A Minibinder Interface on a Pseudomonas DUF1566 Protein

A phenylalanine projects from a helix of the target, a DUF1566 domain-containing protein from Pseudomonas, and meets aliphatic side chains from both the helical and the strand regions of an 82-residue minibinder. The structures and outcomes described here are predictions from a model, and none has been checked by experiment.

Target sequence: MIPASIKASELPAFGQPFADGTLFARQWYGNSEYALVALGADAEIKGEWGKRGKSVDTNHGDGEANTRAMAEAGSELAAKVLALGAVIPSALESHQMMFAKQQGYLSDLDESEWYWTSSQYSSDLAFPVHFLGGSTYIGLKDGSFRVRPVRKILILH

Starting binder sequence: DEEIEEFKKQIKKQPKLVKSLLRNAAILFISEKHPKLKIEDEGFYLTDDGRLRYEVEFTAKGKRFRRIFYLDPENRIFEEEN

This is the structural model for those sequences.
Amino acid sequence: MIPASIKASELPAFGQPFADGTLFARQWYGNSEYALVALGADAEIKGEWGKRGKSVDTNHGDGEANTRAMAEAGSELAAKVLALGAVIPSALESHQMMFAKQQGYLSDLDESEWYWTSSQYSSDLAFPVHFLGGSTYIGLKDGSFRVRPVRKILILH
Amino acid sequence: DEEIEEFKKQIKKQPKLVKSLLRNAAILFISEKHPKLKIEDEGFYLTDDGRLRYEVEFTAKGKRFRRIFYLDPENRIFEEEN
Repeated sequence: MIPASIKASELPAFGQPFADGTLFARQWYGNSEYALVALGADAEIKGEWGKRGKSVDTNHGDGEANTRAMAEAGSELAAKVLALGAVIPSALESHQMMFAKQQGYLSDLDESEWYWTSSQYSSDLAFPVHFLGGSTYIGLKDGSFRVRPVRKILILH
Repeated sequence: DEEIEEFKKQIKKQPKLVKSLLRNAAILFISEKHPKLKIEDEGFYLTDDGRLRYEVEFTAKGKRFRRIFYLDPENRIFEEEN
């Protein structure tokens, strides 16, 4: 069972199992803090970001808000990830995954593959990432890339 | 603190890569409003309380800006509030 929340004192160490994934970061979203959990490689989904020419109101920081906006705009990829109880990581959250990988966690991320973030660049383009290096790129929304799903679990202080 | 010392050790293993990752995240946020930014000055500091601090001054459309970003031992990335 995936918890809706967890007490800060009960969080495991980074890199350890939690919520059917690997705990890799913490992050503030307004006044609330969340634990960020990456699902395994076996949960990866590949698909298009969305329809070209249709702008989706996303941001660089909040993958949950972004993924829901993508699904509402008709993204099948976003809908499939939401069905796992997860989100497509935002550009920021994807950089936190890069830091975790650098620390020796999330080693099953495939350095030869492109992964979608939930952050839009324009009506035609969105941001994917590549886990070999740290550059942010842009790609056509109808390109087919992988998603590493992320869970966000509320931390109770 | 043990977490702070471990974080410092991880940074020292690959300092150029870690700095590059934080810089790229910061530029991503800046470019949302300022896609044609020109970096004028930048620097990194490892703070006593265990954060990697990136400070950048840039110009965009003839105006000068200064922004500060952090990576901390909890893997948070955040901007300093004005």

That target residue, Phe99, lies against binder Leu21, Leu71 and Ile77. The binder's second helix runs along the helical face of the target, from Gln102 to Leu92, and reaches the loop residues His60 and Phe127. Its fourth strand and the preceding loop meet the target strand carrying Phe24 to Gln27. Each mutant is made from and compared with the current lead, the best design so far, which is initially the starting sequence. All replacements are in the binder.

1. Leu21Phe is predicted to weaken binding greatly. Leu21, in the second helix, rests against target Met98, Phe99 and Gly134, whereas the mutant cannot be placed reliably on the target. A rigid aromatic ring may fit poorly in a space that accommodates branched leucine. Leu21 is kept.

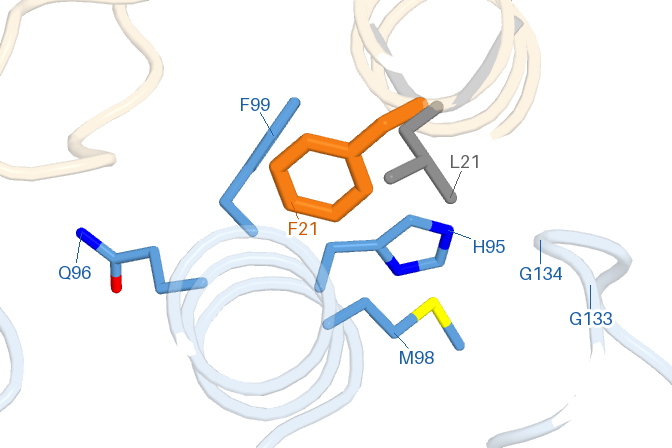
Leu21Phe overlaid on the earlier design's pose, with the old side chain in gray, the new one in orange and target residues, including Met98, Phe99 and Gly134, in blue. These views use one predicted model apiece and draw its polar contacts as dashes; the text counts only contacts that most of the models share.

2. With Arg76Lys, the modelled interaction gets much weaker. Arg76, in the fourth strand, forms a salt bridge with target Glu33 and lies against target Arg26 despite their like charges. The lysine mutant has no dependable binding geometry, which suggests that positive charge alone cannot substitute for arginine's longer reach and flat guanidinium group.

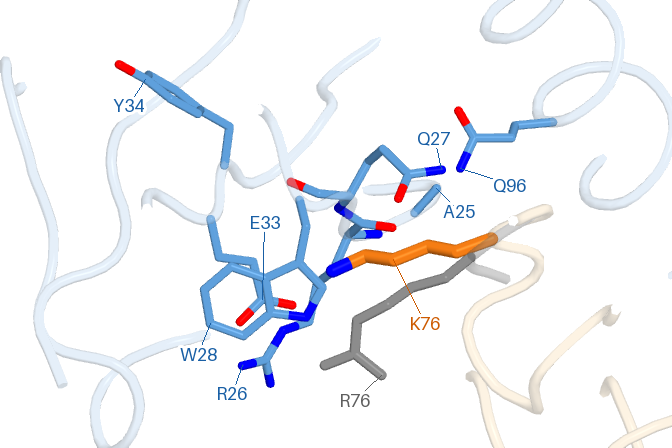
Arg76Lys superimposed on the earlier pose, with target Arg26, Gln27 and Glu33.

3. Glu74Leu leaves predicted binding essentially unchanged. The loop glutamate touches target Phe14 and Arg26, forming both a salt bridge and a backbone-to-backbone hydrogen bond with the latter. Leucine gives up the salt bridge but retains the rest, so the charge pair either contributes little or is offset by nonpolar contact. The current lead keeps Glu74.

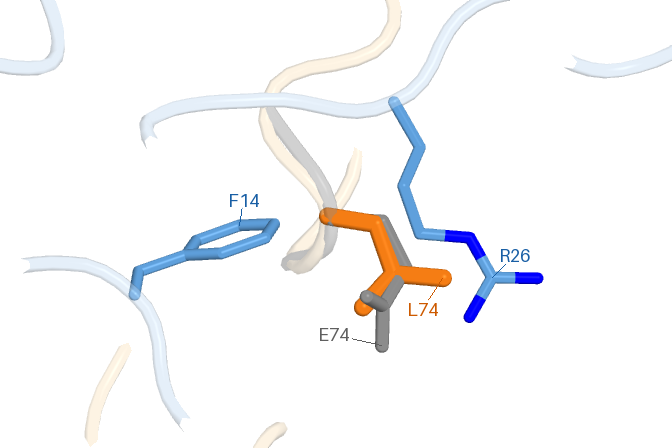
Glu74Leu beside target Phe14 and Arg26.

4. Predicted binding is about the same with Gln14Ser. The glutamine, in a binder loop, hydrogen-bonds to target Gln102; the shorter serine still touches that residue but makes no such bond. This hydrogen bond appears dispensable, perhaps because water can satisfy the same groups. The replacement is not carried forward.

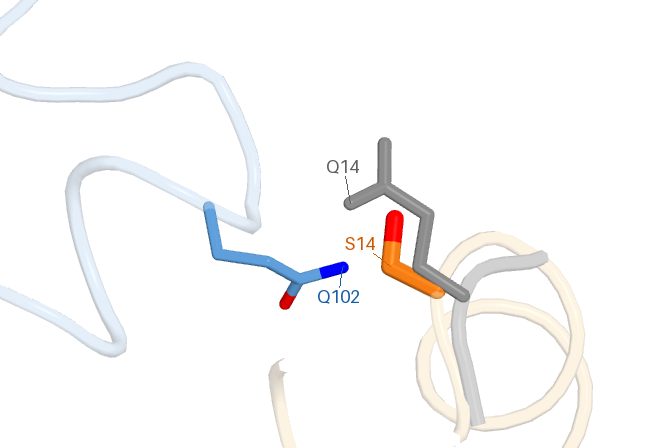
Gln14Ser next to target Gln102.

5. Arg76Ala makes predicted binding far weaker. A methyl group can neither pair with target Glu33 nor reproduce the long surface that arginine lays against target Arg26, and the model finds no convincing arrangement for the complex. Any relief of repulsion between the two arginines seems to be outweighed by what is removed.

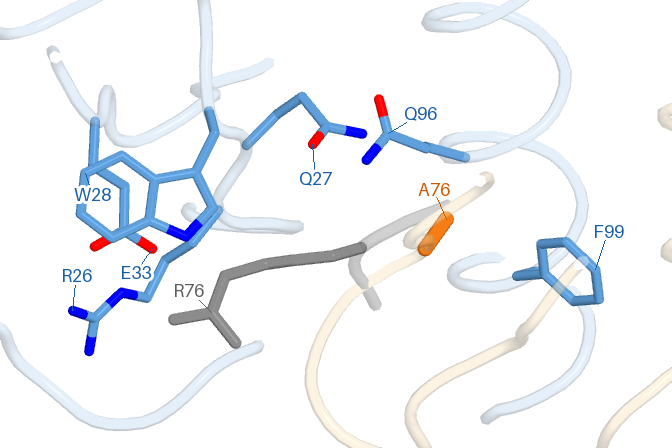
Arg76Ala placed on the earlier pose, near target Arg26, Trp28 and Glu33.

6. Arg76Met is predicted to weaken binding sharply. Methionine is long and flexible and could in principle mimic arginine's packing against target Arg26, but it has no charge to offer target Glu33. Its actual contacts are unknown because the binder's placement is uncertain. Length without the charged tip is apparently insufficient.

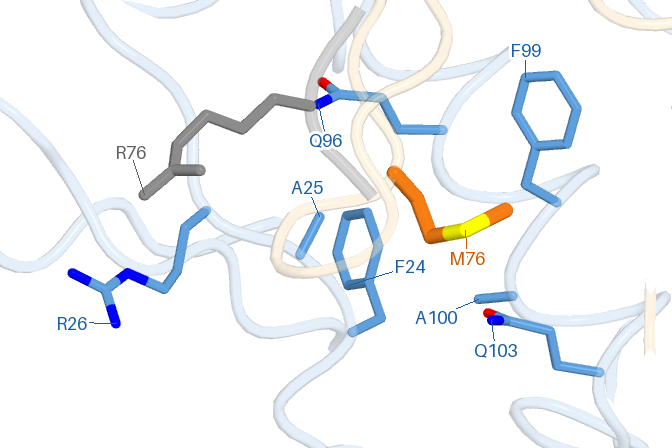
Arg76Met overlaid on the earlier pose, with target Arg26, Gln96 and Phe99.

7. The modelled interaction gets far weaker with Arg76Trp. An indole is planar, like a guanidinium group, and can stack against an arginine such as target Arg26, yet no trustworthy complex emerges. Loss of the salt bridge to target Glu33 is a plausible cause, possibly compounded by the added bulk.

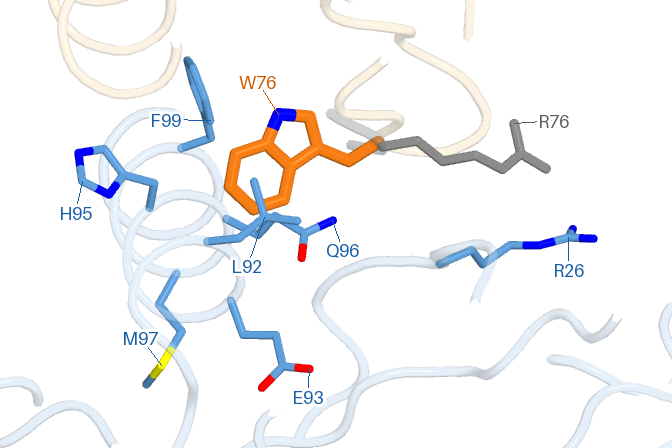
Arg76Trp superimposed on the earlier pose, among target Arg26, Leu92, Gln96 and Phe99.

8. For Arg76Asp, predicted binding is much weaker. Aspartate might complement target Arg26, but it is short and puts a negative charge where arginine paired with target Glu33. The bound arrangement is again unresolved. Taken together, these replacements suggest that the position needs arginine's combination of charge, reach and shape, and Arg76 stays.

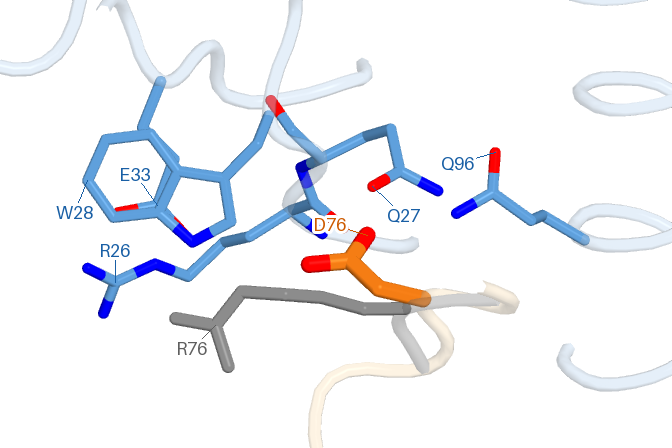
Arg76Asp set on the earlier pose, with target Arg26, Gln27 and Glu33.

9. Glu74Tyr is predicted to strengthen binding. Tyrosine preserves the contacts with target Phe14 and Arg26 and the main-chain hydrogen bond to Arg26, while losing the salt bridge. Elsewhere, binder Gln10 comes into contact with target Gln103. Since leucine also removes the charge but brings no gain, the benefit probably comes from the aromatic ring, which suits both a neighbouring phenylalanine and an arginine. This mutant becomes the current lead.

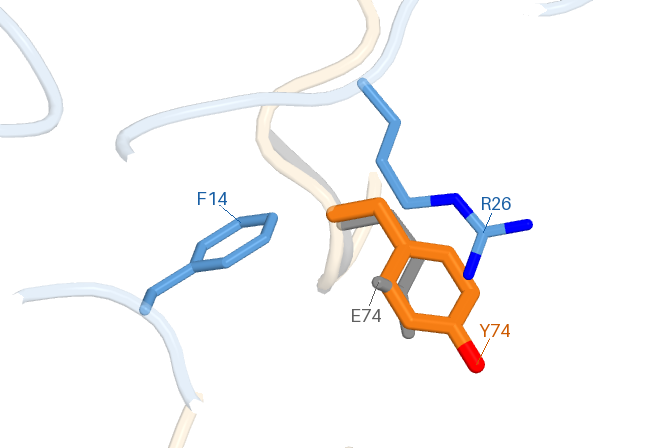
Glu74Tyr with target Phe14 and Arg26.

10. With Asn75Gln, predicted binding is far weaker. In the current lead, this fourth-strand asparagine touches target Phe14 and Ala25 and hydrogen-bonds to the backbone of target Phe24. Glutamine keeps the Ala25 contact and the position's hydrogen bonds to target Gln96 and Gln103, but loses those interactions with Phe14 and Phe24. Target Gln102 also loses its hydrogen bond with binder Gln10 and its contact with binder Val18. The extra methylene probably carries the amide out of register with the target backbone, and Asn75 is retained.

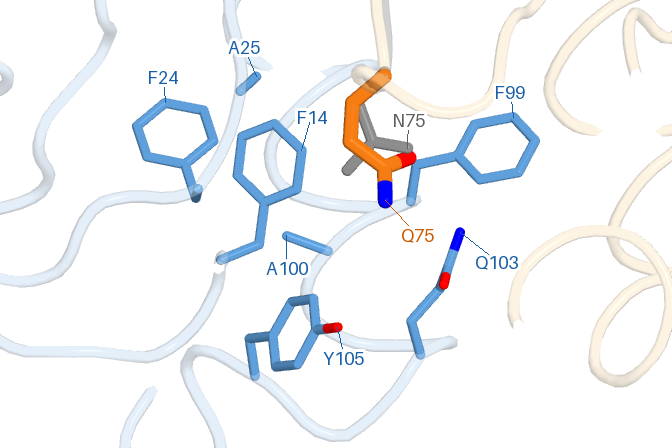
Asn75Gln among target Phe14, Phe24, Ala25 and Gln103.

11. Tyr74Thr makes the modelled interaction weaker. Threonine touches the same target residues, Phe14 and Arg26, and maintains the backbone hydrogen bond, but binder Arg76 no longer lies against Arg26. The small side chain presumably covers this patch less well than a ring and may give the target arginine less support. Tyr74 remains.

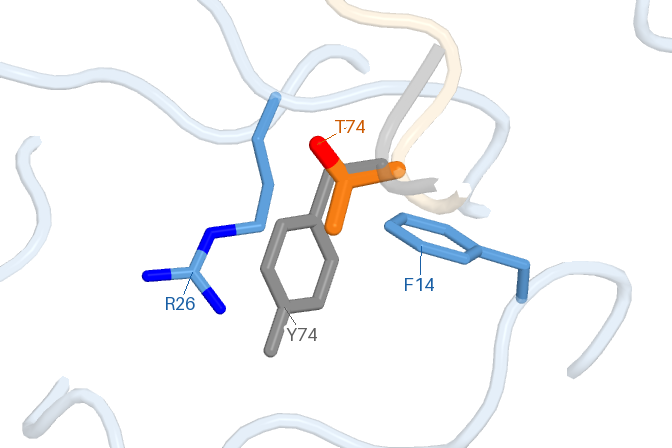
Tyr74Thr alongside target Phe14 and Arg26.

12. Ile77Thr is predicted to weaken binding severely. Ile77, in the fourth strand, nestles against target Leu92, Gln96 and Phe99 and makes a backbone hydrogen bond to target Gln27. The mutant cannot be positioned with any certainty. Threonine retains the beta branching that suits a strand, so its smaller size and polar hydroxyl are the likelier problems on this largely nonpolar surface.

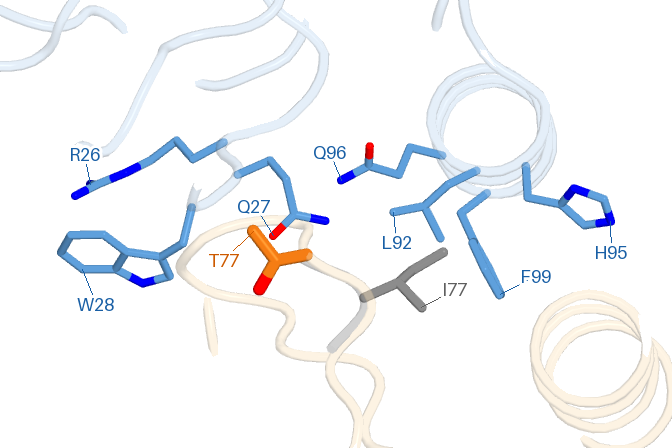
Ile77Thr overlaid on the earlier pose, with target Gln27, Leu92, Gln96 and Phe99.

13. Predicted binding is weaker with Leu71Trp. From the third strand, leucine touches target Phe99, and tryptophan reaches target His95 as well. Binder Phe7 and Leu21 gain contacts with Phe99 and His95, respectively. However, hydrogen bonds from binder Gln14 to target Gln102 and from binder Asn75 to target Gln103 disappear, as does the contact of binder Val18 with Gln102. The indole seems to be accommodated at the expense of the surrounding fit, so Leu71 stays.

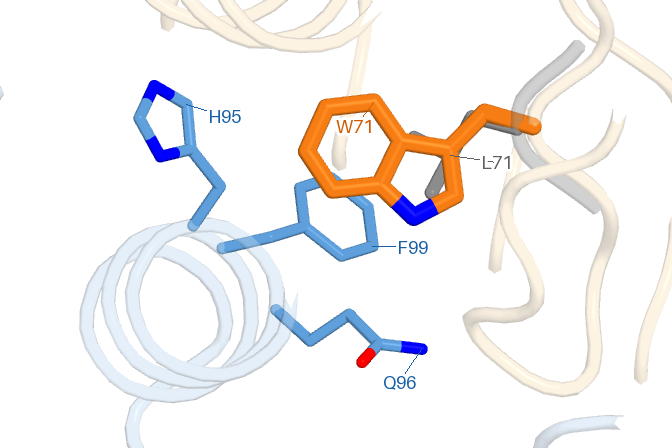
Leu71Trp near target His95, Gln96 and Phe99.

14. With Leu21Tyr, the modelled interaction gets much weaker. Tyrosine keeps leucine's contact with target Phe99 but leaves Met98 and Gly134 for His95 and Gln96, with a backbone hydrogen bond to His95. Binder Gln10 and Gln14 switch their hydrogen bonds from target Gln102 to Gln103. Along with the phenylalanine mutant, this rearrangement suggests that an aromatic ring cannot occupy leucine's niche without displacing the helix.

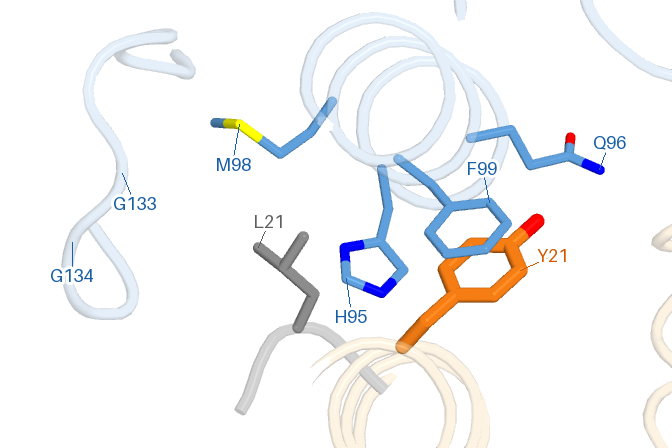
Leu21Tyr among target His95, Met98, Phe99 and Gly134.

15. Phe29Thr is predicted to weaken binding greatly. Phe29, in the second helix, lies against target His60 and Leu92, both of which threonine only grazes. Binder Val18 also loses contact with target Phe99. Threonine is probably too short and polar to fill this space, and its beta branching is generally unfavourable in a helix. The current lead is unchanged.

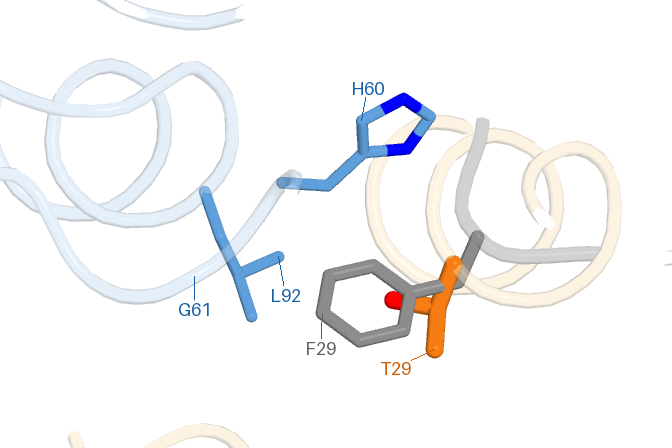
Phe29Thr with target His60, Gly61 and Leu92.

16. With Phe29Leu, predicted binding is stronger. Leucine retains the contact with target Leu92 and relinquishes that with target His60, while neighbouring binder Leu28 gains a backbone hydrogen bond to His60. A smaller side chain that is still hydrophobic may let the helix settle against the target loop without uncovering Leu92. The mutant, carrying both Tyr74 and Leu29, becomes the current lead.

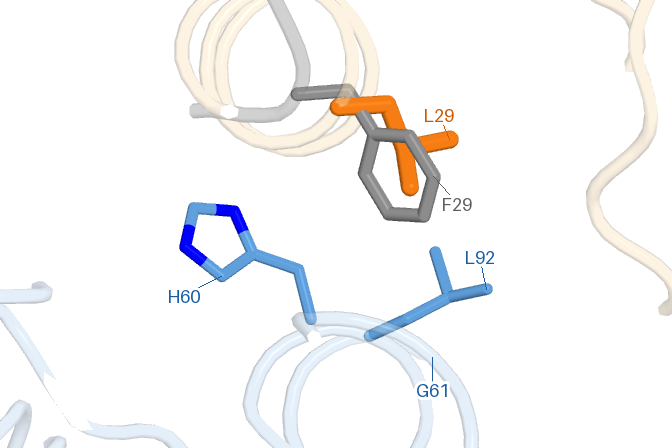
Phe29Leu beside target His60, Gly61 and Leu92.

17. The modelled interaction gets weaker with Leu28Pro. Leu28, in the second helix, contacts target His60, Ala91 and Phe127; proline touches only His60 and lacks the backbone hydrogen bond to it. Binder Leu17, Leu29 and Glu32 also part from target Gln102, Leu92 and Asn59, respectively. These dispersed losses are consistent with proline distorting the helix as well as filling the site poorly.

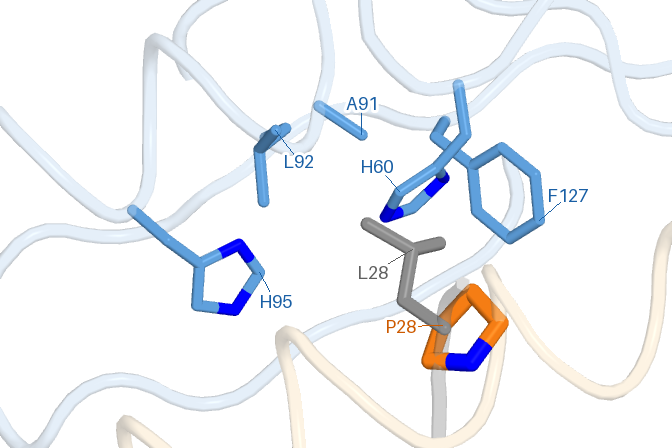
Leu28Pro near target His60, Ala91 and Phe127.

18. Leu28Tyr is predicted to weaken binding. Tyrosine keeps leucine's packing partners and extends to target His95 and Thr136, and binder Asn24 gains a contact with His95. The backbone hydrogen bond to target His60 is lost, however, along with the contact between binder Gln10 and target Gln103. Both replacements at position 28 forfeit that bond, suggesting that close fit against the loop matters more than wider coverage. Leu28 is kept.

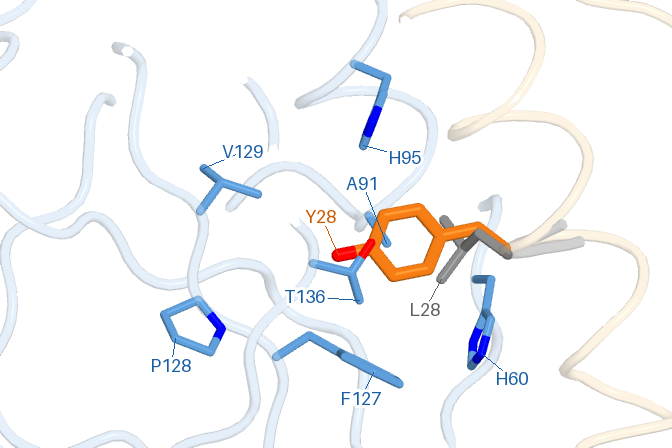
Leu28Tyr among target His60, Ala91, His95, Phe127 and Thr136.

19. For Leu29His, predicted binding is far weaker. Where leucine rests on target Leu92, histidine makes no persistent contact with the target. Binder Leu17, Leu21 and Glu32 also lose touch with target Gly133, Gly134 and Asn59, respectively. The polar imidazole is probably a poor partner for Leu92, in keeping with the threonine result, and Leu29 is retained.

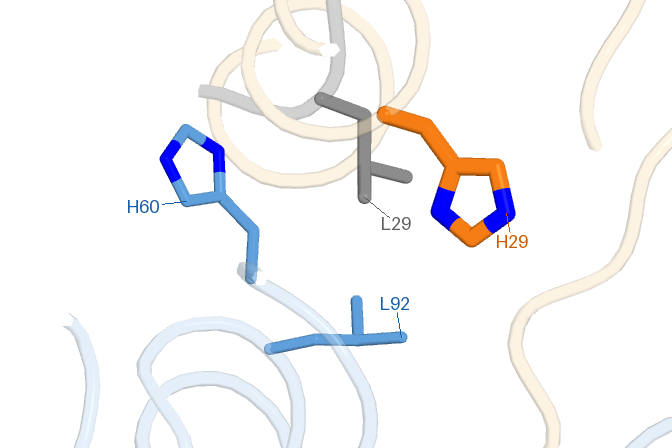
Leu29His with target His60 and Leu92.

The best design of the series is mutant 16, which differs from the starting binder by Phe29Leu + Glu74Tyr. Its predicted binding is far stronger than that of the start, and its interface is modelled with confidence.

Final binder sequence: DEEIEEFKKQIKKQPKLVKSLLRNAAILLISEKHPKLKIEDEGFYLTDDGRLRYEVEFTAKGKRFRRIFYLDPYNRIFEEEN

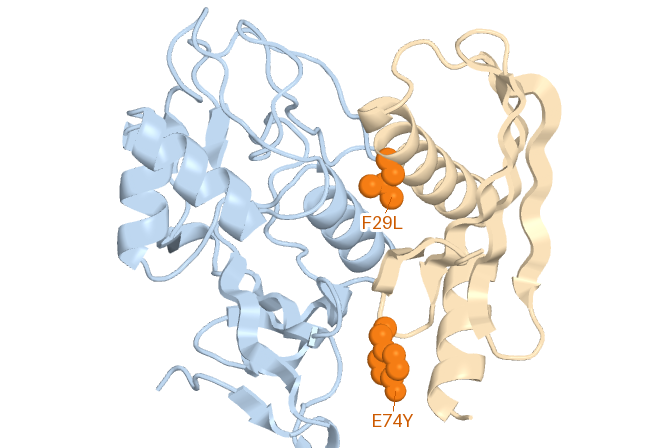
The whole final complex, with the target in pale blue, the binder in pale orange and the side chains of Phe29Leu + Glu74Tyr as orange spheres.

On the helical face of this target and its flanking loops, the predictions favour medium-sized aliphatic side chains. Binder Leu21, Leu71 and Ile77 gather around target Phe99, binder Leu29 covers target Leu92, and binder Leu28 fits against target His60, Ala91 and Phe127. Leucine is preferred to the aromatic residues examined at positions 21, 28, 29 and 71, even where a ring reaches more of the target. Polar side chains at 29 and 77 and proline at 28 are also best avoided.

Along the target strand, the predictions favour precise polar geometry: asparagine at binder position 75 for the backbone of target Phe24, and arginine at 76 for target Glu33 and Arg26. Even the conservative alternatives, glutamine and lysine, greatly weaken modelled binding. By contrast, the hydrogen bond from binder position 14 and the salt bridge from position 74 appear expendable. At 74 the preferred side chain is tyrosine, whose ring can lie against target Phe14 and Arg26 while the backbone keeps its hydrogen bond to the target strand.